Reading a helical binder one change at a time: a minibinder on a D-alanyl-D-alanine carboxypeptidase family protein

The target is a bacterial protein of the D-alanyl-D-alanine carboxypeptidase family, a group of enzymes that trim cell-wall peptides. The sequence used here may be one domain of it.

Target sequence: MPVQRNARLLVLVGPAADDGKPVWLNPSAASAWRRMVAAAARDGISLLPISGYRSVARQARLIRRKLTAGQAIADILQLIAAPGCSEHHTGRAIDIGSPDDCELDEDFAKAAEFHWLKKHAVRFGYRMSYPRKNAHGIGYEPWHWCWHR

The binder is a 68-residue minibinder, and its helix 1 and helix 2 supply the contacts.

Starting design: SREERLRRLKNYAHRLGFVIAYFIKLYKENMAKAGNPKHAAMAKNLKKLIKMIIKDYEKTLRKIKALQ

Modelled complex:
């Protein structure tokens, strides 16, 4: 996995659909996200933001807290990235939900929103980073989409 | 498959390395301020966690070697 560095500039793209906390992306990814959401809305598809930018320090704090609470490191790293290993550090990656599924699980792949993304997201520069059998050895993440110039 | 297991183990070892490196960074920062009891306690906690993760890292390296 390549080193992922913190974004220098961030733009708010809305409250998270699950908990209402702010979701941030870098400026180019935010512009592309907004255009994609508008295009999806015209097709009757609601793309809901769940999570965007995550600082390296935030990931480290989360892992330390889970370890201190007694969770095994192997189990933690199945679910969250190591500090410096997440595309979310760059502000280009967004976790996407649907009105029927904001849990960030494989059931998102059954949603109309996922099928729309599979067909149309590339037009906006967004690609799914971790499809089944991806080259990174990371589990399938149908909710995780990353903007590329 | 054996190739898939090896790839997953190497990726896991790589990710453990990032956690270890960052926790060592935090450990050093807190040790520099250890005159404050909160920083001393954090350094002690980080040292314990670093030791535990290093054991997992070494175990993972042995598994990799055994599959090669």
């Amino acid at each position: 996995m390549p080193v992922q560095r913190n974004a220098r500039l961030l733009v708010l793209v809305g409250p998270a659909a699950d908990d209402g906390k702010p979701v941030w992306l870098n400026p180019s990814a935010a512009s592309a996200w907004r255009r994609m959401v508008a295009a999806a809305a015209r097709d009757g598809i609601s793309l809901l933001p769940i999570s965007g930018y995550r600082s390296v320090a935030r990931q480290a704090r989360l892992i330390r807290r889970k370890l201190t609470a007694g969770q095994a490191i192997a189990d933690i790293l199945q679910l969250i990235a190591a500090p410096g290993c997440s595309e979310h550090h760059t502000g280009r990656a967004i976790d996407i939900g649907s009105p029927d599924d904001c849990e960030l699980d494989e059931d998102f792949a059954k949603a109309a929103e996922f099928h729309w993304l599979k067909k149309h997201a590339v037009r906006f520069g967004y690609r799914m980073s971790y499809p089944r059998k991806n080259a990174h050895g990371i589990g399938y993440e149908p909710w995780h989409w990353c903007w590329h110039r | 498959s054996r190739e898939e297991r090896l790839r997953r183990l190497k990726n896991y070892a790589h990710r453990l390395g990032f956690v270890i490196a960052y926790f060592i960074k935090l450990y050093k920062e807190n040790m520099a301020k250890a005159g404050n009891p909160k920083h001393a306690a954090m350094a002690k906690n980080l040292k314990k966690l670093i030791k535990m993760i290093i054991k997992d890292y070494e175990k993972t390296l042995r598994k990799i070697k055994a599959l090669q």

In the modelled complex, helix 1 does most of the work. Its Y12, L16, V19, Y22 and F23 rest on a largely greasy surface of the target built from V56, A60, I63, L67, I73, A74 and L77, with P83 at one edge. F18 reaches target loop residues V3, G84 and C85, H14 meets M1, and N11 hydrogen-bonds to the backbone of H136. Helix 2 adds M42 and L46 against the target's R64, L49 against L67, and D56 against I73. Every structure here, and every verdict on whether a change helps or hurts, comes from computation and not from a laboratory measurement.

Each variant is built on the current lead, which at first is the starting design. The first variant carries H14Y and N45Q. In the lead, H14 on helix 1 contacts M1 of the target and hydrogen-bonds to its backbone, while N45 on helix 2 only grazes R64 and T68. The variant outperforms the lead in silico and becomes the current lead. Y14 keeps both links to M1, and Q45 now hydrogen-bonds to R64 and rests on T68. The longer amide side chain probably helps on helix 2, but the two changes are not separated.

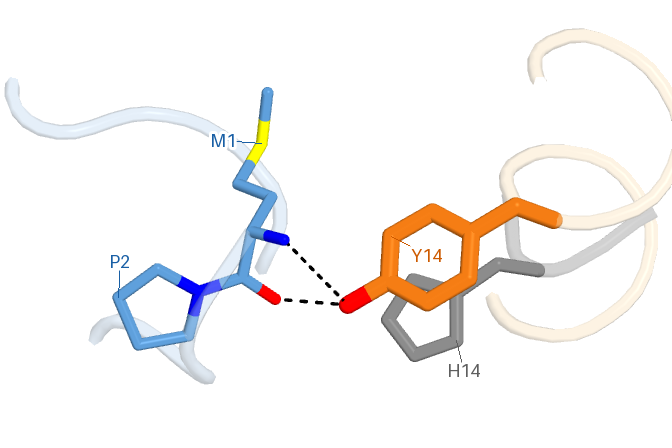
Close-up of H14Y, with the old side chain in gray, the new one in orange, and target residues M1 and P2 in blue. In every panel, a dashed line is a polar contact in that particular model; the text follows the consensus of the predictions, so the two can differ.

The next variant combines L16F and Y22M, both on helix 1. L16 sits against I73 and L77 of the target, and Y22 against V56, A60 and P83. In silico, this variant underperforms the current lead by a wide margin, so the lead stays. F16 gains A74, but M22 loses A60, and neighboring Y12 swaps its contacts with A74 and L77 for Q78. A larger ring at 16 may disturb its surroundings, though the pair cannot be untangled.

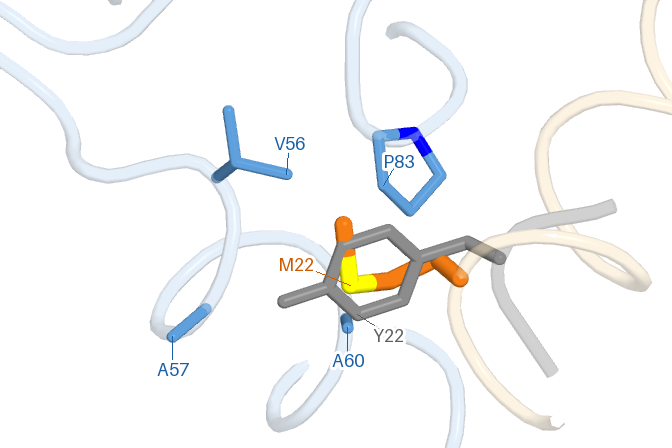
Close-up of Y22M beside target residues V56, A57, A60 and P83.

Y22L comes alone, replacing the same tyrosine against V56, A60 and P83. It falls far short of the current lead in silico, and the lead is kept. L22 still touches all three target residues, yet Y12 loses its hydrogen bond to the backbone of A74, and V19 loses A82. Leucine lacks tyrosine's aromatic ring and hydroxyl, which may matter here, although the contacts do not fully account for so large a drop.

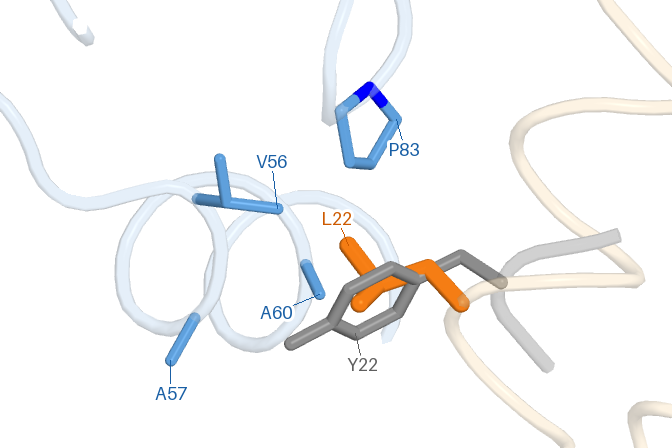
Close-up of Y22L beside target residues V56, A57, A60 and P83.

Three helix 1 changes follow together: R15V, V19S and F23Y. In the current lead, R15 rests on L77 and hydrogen-bonds to its backbone, V19 fills in among I63, L77 and A82, and F23 lies against A60, I63, R64 and L67. The variant greatly underperforms in silico and is set aside. The model does not settle on a placement for it, so there are no new contacts to read. One likely factor is the added polarity of S19 and Y23 on a greasy surface.

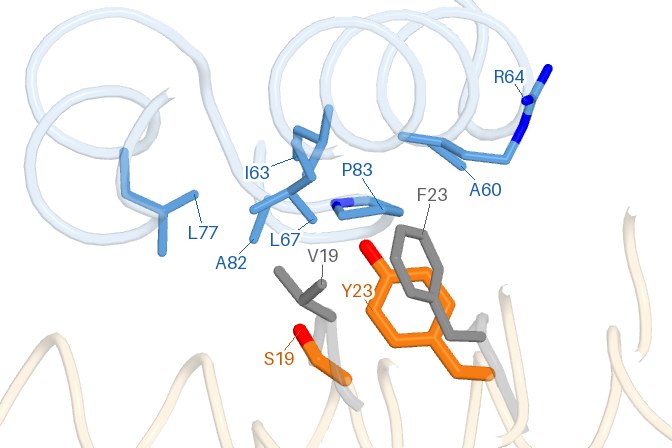
Close-up of F23Y and V19S, with the variant laid onto the earlier design's pose near target residues A60, I63, R64, L67, L77, A82 and P83.

Another triple, also on helix 1, is N11R, F18T and F23Q. N11 has only a light touch on the target's G137, F18 sits on V3, G84 and C85, and F23 holds its place on A60, I63, R64 and L67. Predicted performance drops far below the current lead, which remains in place. No reliable arrangement on the target emerges. Two large aromatic side chains give way to smaller or more polar ones, a plausible cause, but N11R may contribute as well.

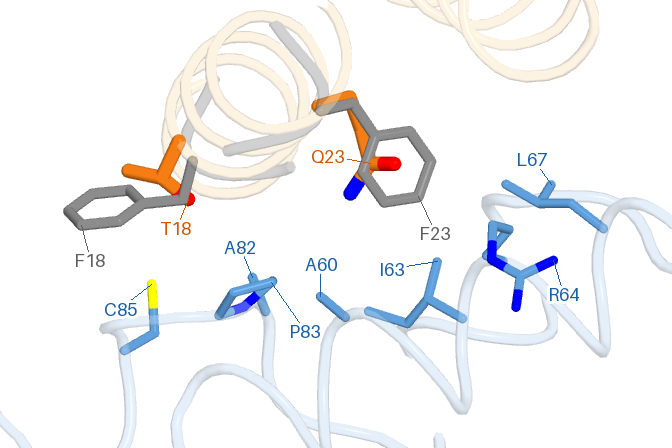
Close-up of F23Q and F18T, with the variant laid onto the earlier design's pose near target residues A60, I63, R64, L67, A82, P83 and C85.

R15S and Y22L are paired next. R15 contacts L77 and hydrogen-bonds to its backbone, and Y22 touches V56, A60 and P83. The current lead outperforms this variant in silico by a large margin and carries on. S15 still meets L77 but without the hydrogen bond, L22 loses P83, and Y14 lets go of M1. Y22L alone has already proved costly in the predictions, so how much the small serine adds is unclear.

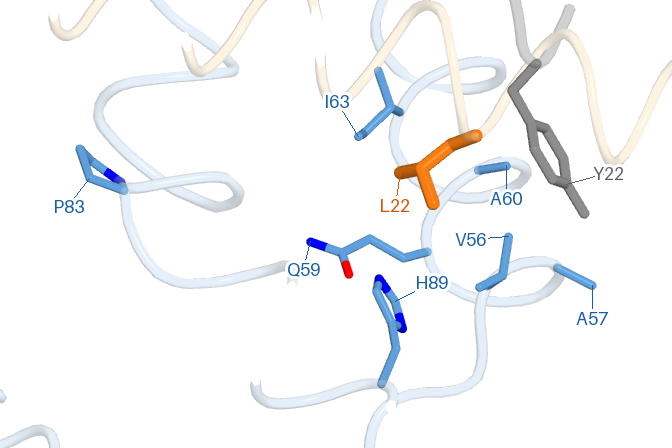
Close-up of Y22L beside target residues V56, A57, Q59, A60, I63, P83 and H89.

F23L is a single change on helix 1, where F23 lies against A60, I63, R64 and L67 of the target. It underperforms heavily in silico, leaving the current lead as it was. The model no longer finds a dependable pose. Leucine is greasy too, so greasiness alone does not seem to be enough at this position. The likely loss is the flat aromatic ring.

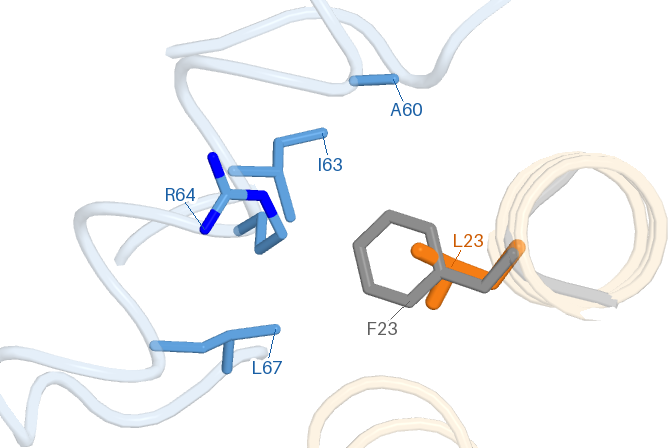
Close-up of F23L, with the variant laid onto the earlier design's pose near target residues A60, I63, R64 and L67.

The next variant has R7N and Y12W on helix 1. R7 makes only a faint contact with G137, while Y12 rests on A74 and L77 and hydrogen-bonds to the backbone of A74. The variant underperforms the current lead in silico, though less severely than most of the setbacks so far, and is not carried forward. W12 keeps A74 and L77 but not the hydrogen bond, and N7 has no steady contact. Losing tyrosine's hydroxyl may be part of the reason.

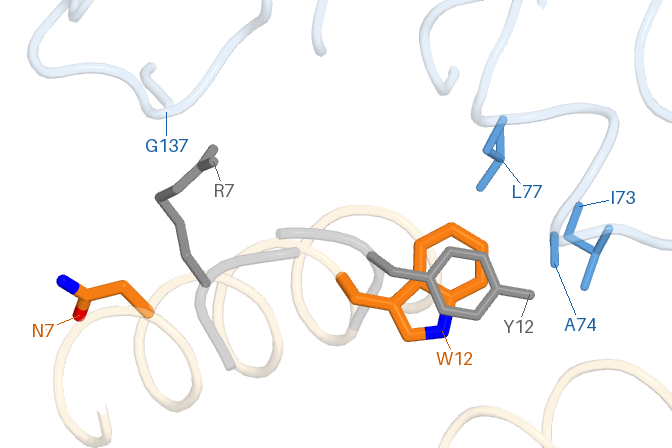
Close-up of Y12W and R7N beside target residues I73, A74, L77 and G137.

Y12E, Q45Y and I53T span both helices. Y12 has the contacts just described, Q45 hydrogen-bonds to R64 and rests on T68, and I53 on helix 2 skims L67. In silico the variant lands far below the current lead, which stays. Its placement on the target is not resolved. A negative charge at 12, facing A74 and L77, is a likely problem, but the other two changes may share the blame.

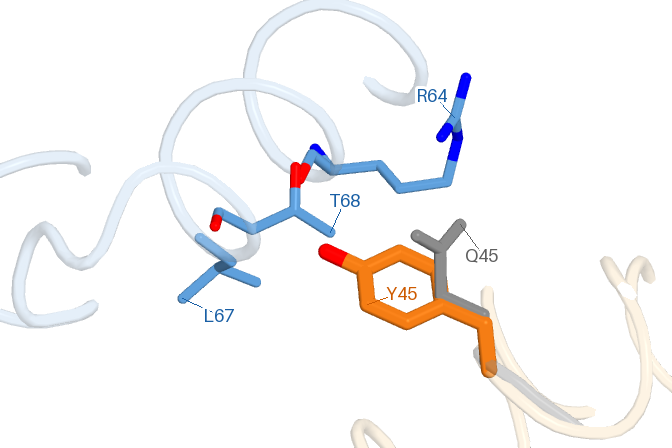
Close-up of Q45Y, with the variant laid onto the earlier design's pose near target residues R64, L67 and T68.

R15Q stands alone. R15 rests on L77 of the target and hydrogen-bonds to its backbone. The variant outperforms in silico and becomes the current lead. Q15 hydrogen-bonds instead to the backbone of A82 and settles against A82 and C85. Nearby, R7 gains A135 and Y14 gains C85. Glutamine remains polar without carrying a charge, which probably suits this spot beside small, uncharged residues.

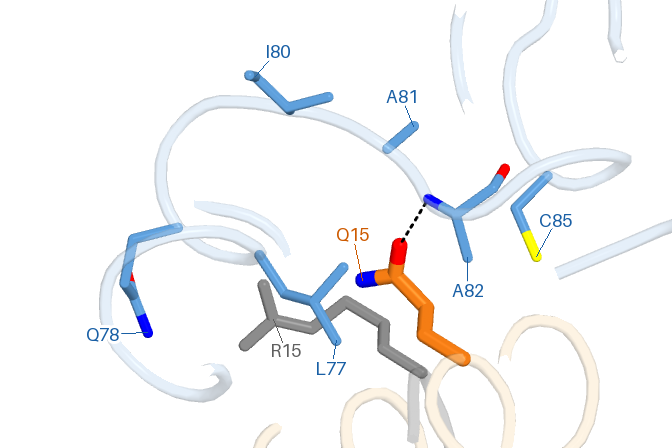
Close-up of R15Q beside target residues L77, Q78, I80, A81, A82 and C85.

F18M, L49F and D56E come together. F18 on helix 1 sits on V3, G84 and C85, and on helix 2 L49 meets L67 and D56 meets I73. This variant, too, outperforms the current lead in silico and takes its place. M18 keeps all three of its contacts, E56 stays on I73, and F49 spreads over R64, L67 and T68. I53 also reaches I73, while Y12 gives up its hydrogen bond to A74. The wider reach of the larger F49 may help, but no single change can claim the gain.

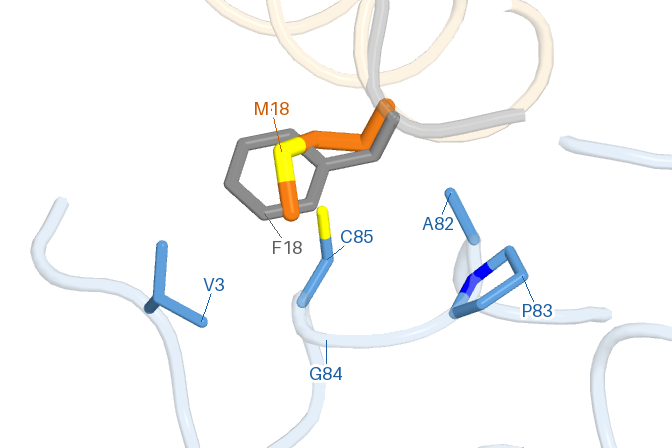
Close-up of F18M beside target residues V3, A82, P83, G84 and C85.

The following variant changes Q15I and F49A. Q15 hydrogen-bonds to the backbone of A82 and touches A82 and C85, and F49 covers R64, L67 and T68. Predicted performance falls well below the current lead, which is retained. I15 turns to L77 with no hydrogen bond, and A49 is left with a trace of L67. Both the lost polar group and the lost ring could matter, and the variant does not tell them apart.

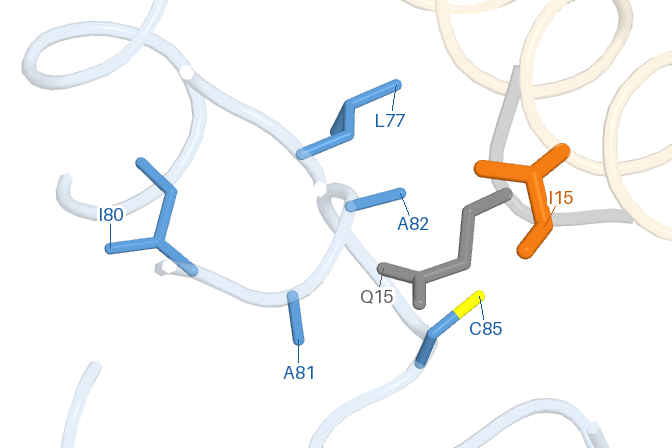
Close-up of Q15I beside target residues L77, I80, A81, A82 and C85.

E4A, N11K and L46M are introduced together. E4 on helix 1 lightly brushes K133, N11 rests on G137, and L46 on helix 2 is at the margin of R64. The variant underperforms the current lead in silico by a large margin and goes no further. The model is unsure where it sits. E4A removes a negative charge close to the positive K133, a possible factor, but these light contacts do not explain the size of the loss.

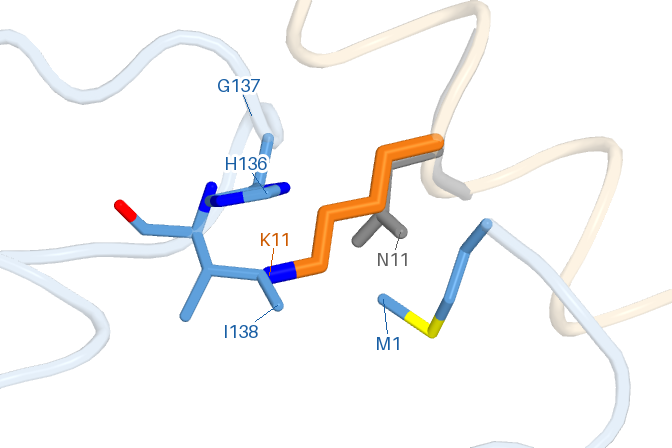
Close-up of N11K, with the variant laid onto the earlier design's pose near target residues M1, H136, G137 and I138.

Two helix 2 changes, I53H and E56V, affect neighbors that both touch I73 of the target. In silico, the current lead outperforms the pair by a wide margin and is kept. No trustworthy pose remains. Histidine is more polar than isoleucine and so probably a poorer partner for I73, though E56V could be responsible instead.

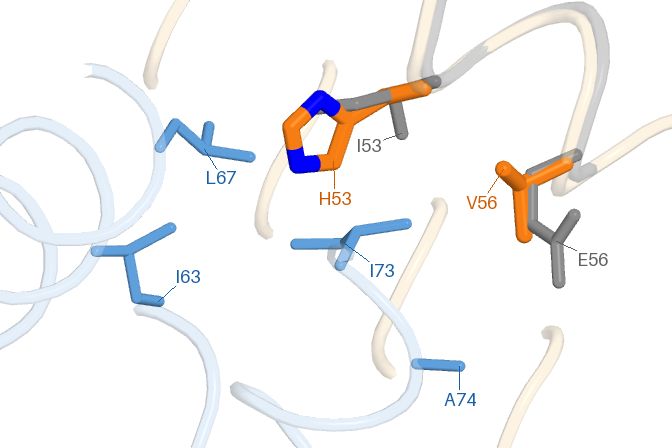
Close-up of I53H and E56V, with the variant laid onto the earlier design's pose near target residues I63, L67, I73 and A74.

R8N, F23Y and M42Y form another triple. R8 on helix 1 rests on G137, F23 on R64 and L67, and M42 on helix 2 also on R64. The variant is far behind the current lead in silico and is dropped. Its position on the target is left uncertain. F23Y adds a hydroxyl where the lead has a purely greasy ring, which may be unwelcome, but the three effects are mixed.

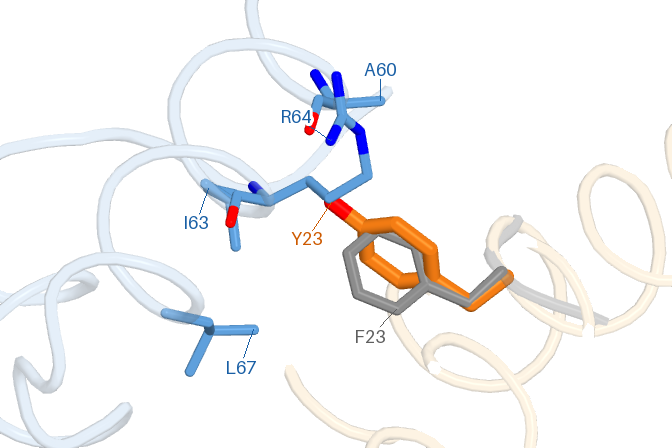
Close-up of F23Y, with the variant laid onto the earlier design's pose near target residues A60, I63, R64 and L67.

Q15S joins E56P. Q15 hydrogen-bonds to the backbone of A82 and touches A82 and C85, while E56 on helix 2 sits on I73. This variant underperforms severely in silico, so the current lead holds. It has no well-defined seat on the target. Proline commonly disrupts helices, which makes E56P a strong suspect, though the short serine may also cost something.

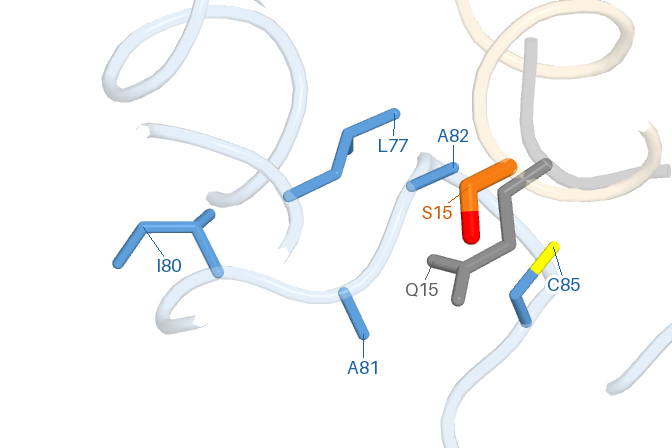
Close-up of Q15S, with the variant laid onto the earlier design's pose near target residues L77, I80, A81, A82 and C85.

Q45Y now appears alone. On helix 2 of the current lead, Q45 hydrogen-bonds to T68 of the target. The variant underperforms in silico by a clear but not extreme amount, and the lead is unchanged. Y45 finds no lasting contact, and F49 loses R64. The bulkier aromatic side chain probably fits this spot less well than the flexible amide.

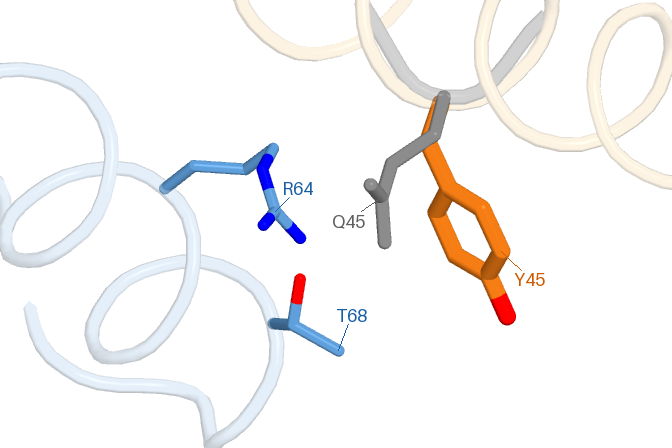
Close-up of Q45Y beside target residues R64 and T68.

Q45Y then returns with N11Y and M18D. N11 rests on G137, M18 on V3, G84 and C85, and Q45 bonds to T68. The predicted result is far worse than the current lead, which stands. The binder shifts to a different pose, in which D18 forms a salt bridge with R64, Y45 meets I73 and L77, and Y11 has no steady partner. A charge at 18 is a likely poor match for the original greasy contacts, and the new salt bridge does not make up the difference.

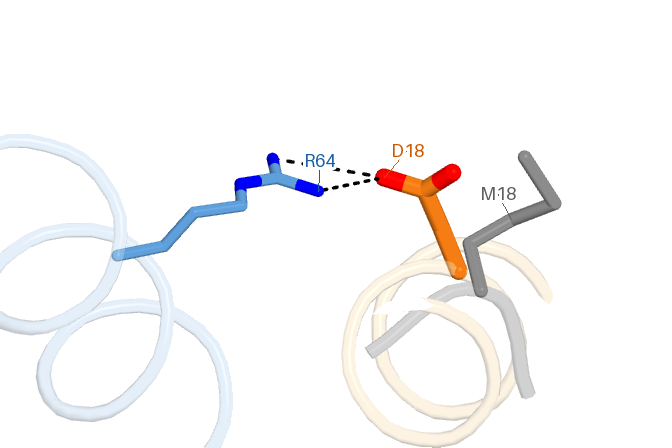
Close-up of M18D beside target residue R64, with the old binder laid onto the new pose.

The last variant carries L16R and E56G. L16 on helix 1 contacts I73 and L77, and E56 on helix 2 contacts I73. It greatly underperforms the current lead in silico and is not adopted. The model offers no firm placement. A positive charge facing two greasy residues probably hurts, while glycine, which tends to loosen helices, may add to the harm.

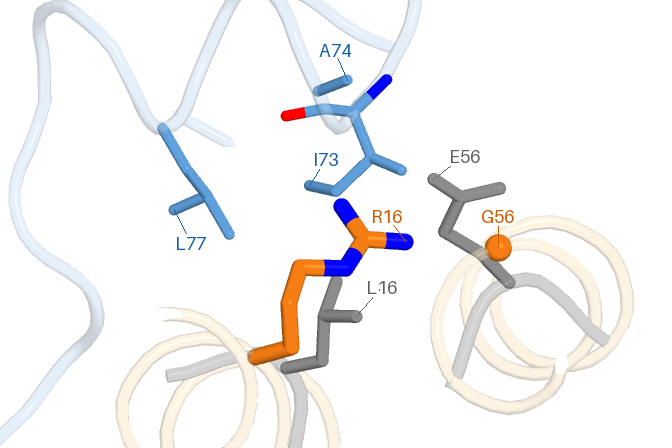
Close-up of L16R and E56G, with the variant laid onto the earlier design's pose near target residues I73, A74 and L77.

The overall best is therefore the lead formed by F18M, L49F and D56E on top of H14Y, N45Q and R15Q. It outperforms the starting design in silico by a wide margin, and its modelled interface is confident.

Final design: SREERLRRLKNYAYQLGMVIAYFIKLYKENMAKAGNPKHAAMAKQLKKFIKMIIKEYEKTLRKIKALQ

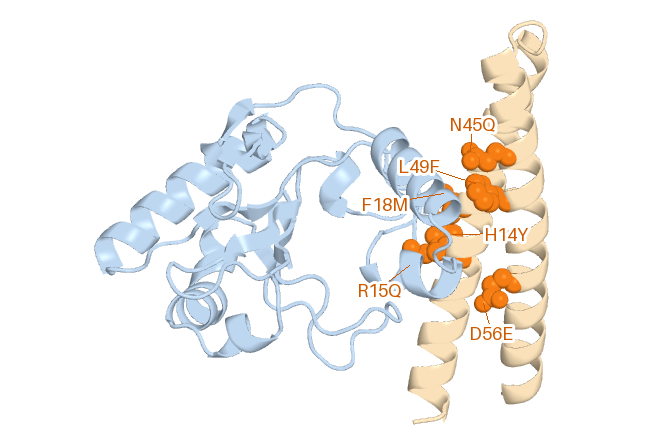
The whole final complex, with the target in pale blue, the binder in pale orange, and the side chains that differ from the start as orange spheres.

What does this target want from a binder? The predictions favor a greasy, aromatic-rich face on helix 1. F23 is the clearest case: leucine alone is heavily penalized, and tyrosine and glutamine appear only in variants that fail. Y22 also looks hard to replace, since leucine alone does badly even while keeping its contacts. At 12, tyrosine is the safest choice seen, though its hydrogen bond to A74 is not essential, because the final design lacks it. L16 and V19 suit the greasy patch around I63, I73 and L77, and polar or charged replacements there occur only in failing combinations.

Around the edge, the needs are different. Position 15 favors glutamine, which is polar, uncharged and long enough to reach the backbone of A82. Valine, isoleucine and serine fare poorly there, but always alongside other changes. Position 45 also favors glutamine, and tyrosine alone is worse. Position 18 accepts methionine near V3, G84 and C85, while threonine and aspartate appear only in losing groups.

On helix 2, a phenylalanine at 49 covering R64, L67 and T68, isoleucine at 53 and glutamate at 56 all belong to the best design, though none of them is tested alone. It seems wise to avoid proline or glycine at 56, charges facing the greasy patch, and casual swaps at N11, where arginine, lysine and tyrosine all sit in failing variants. Those last cautions are tentative, since the changes came in company.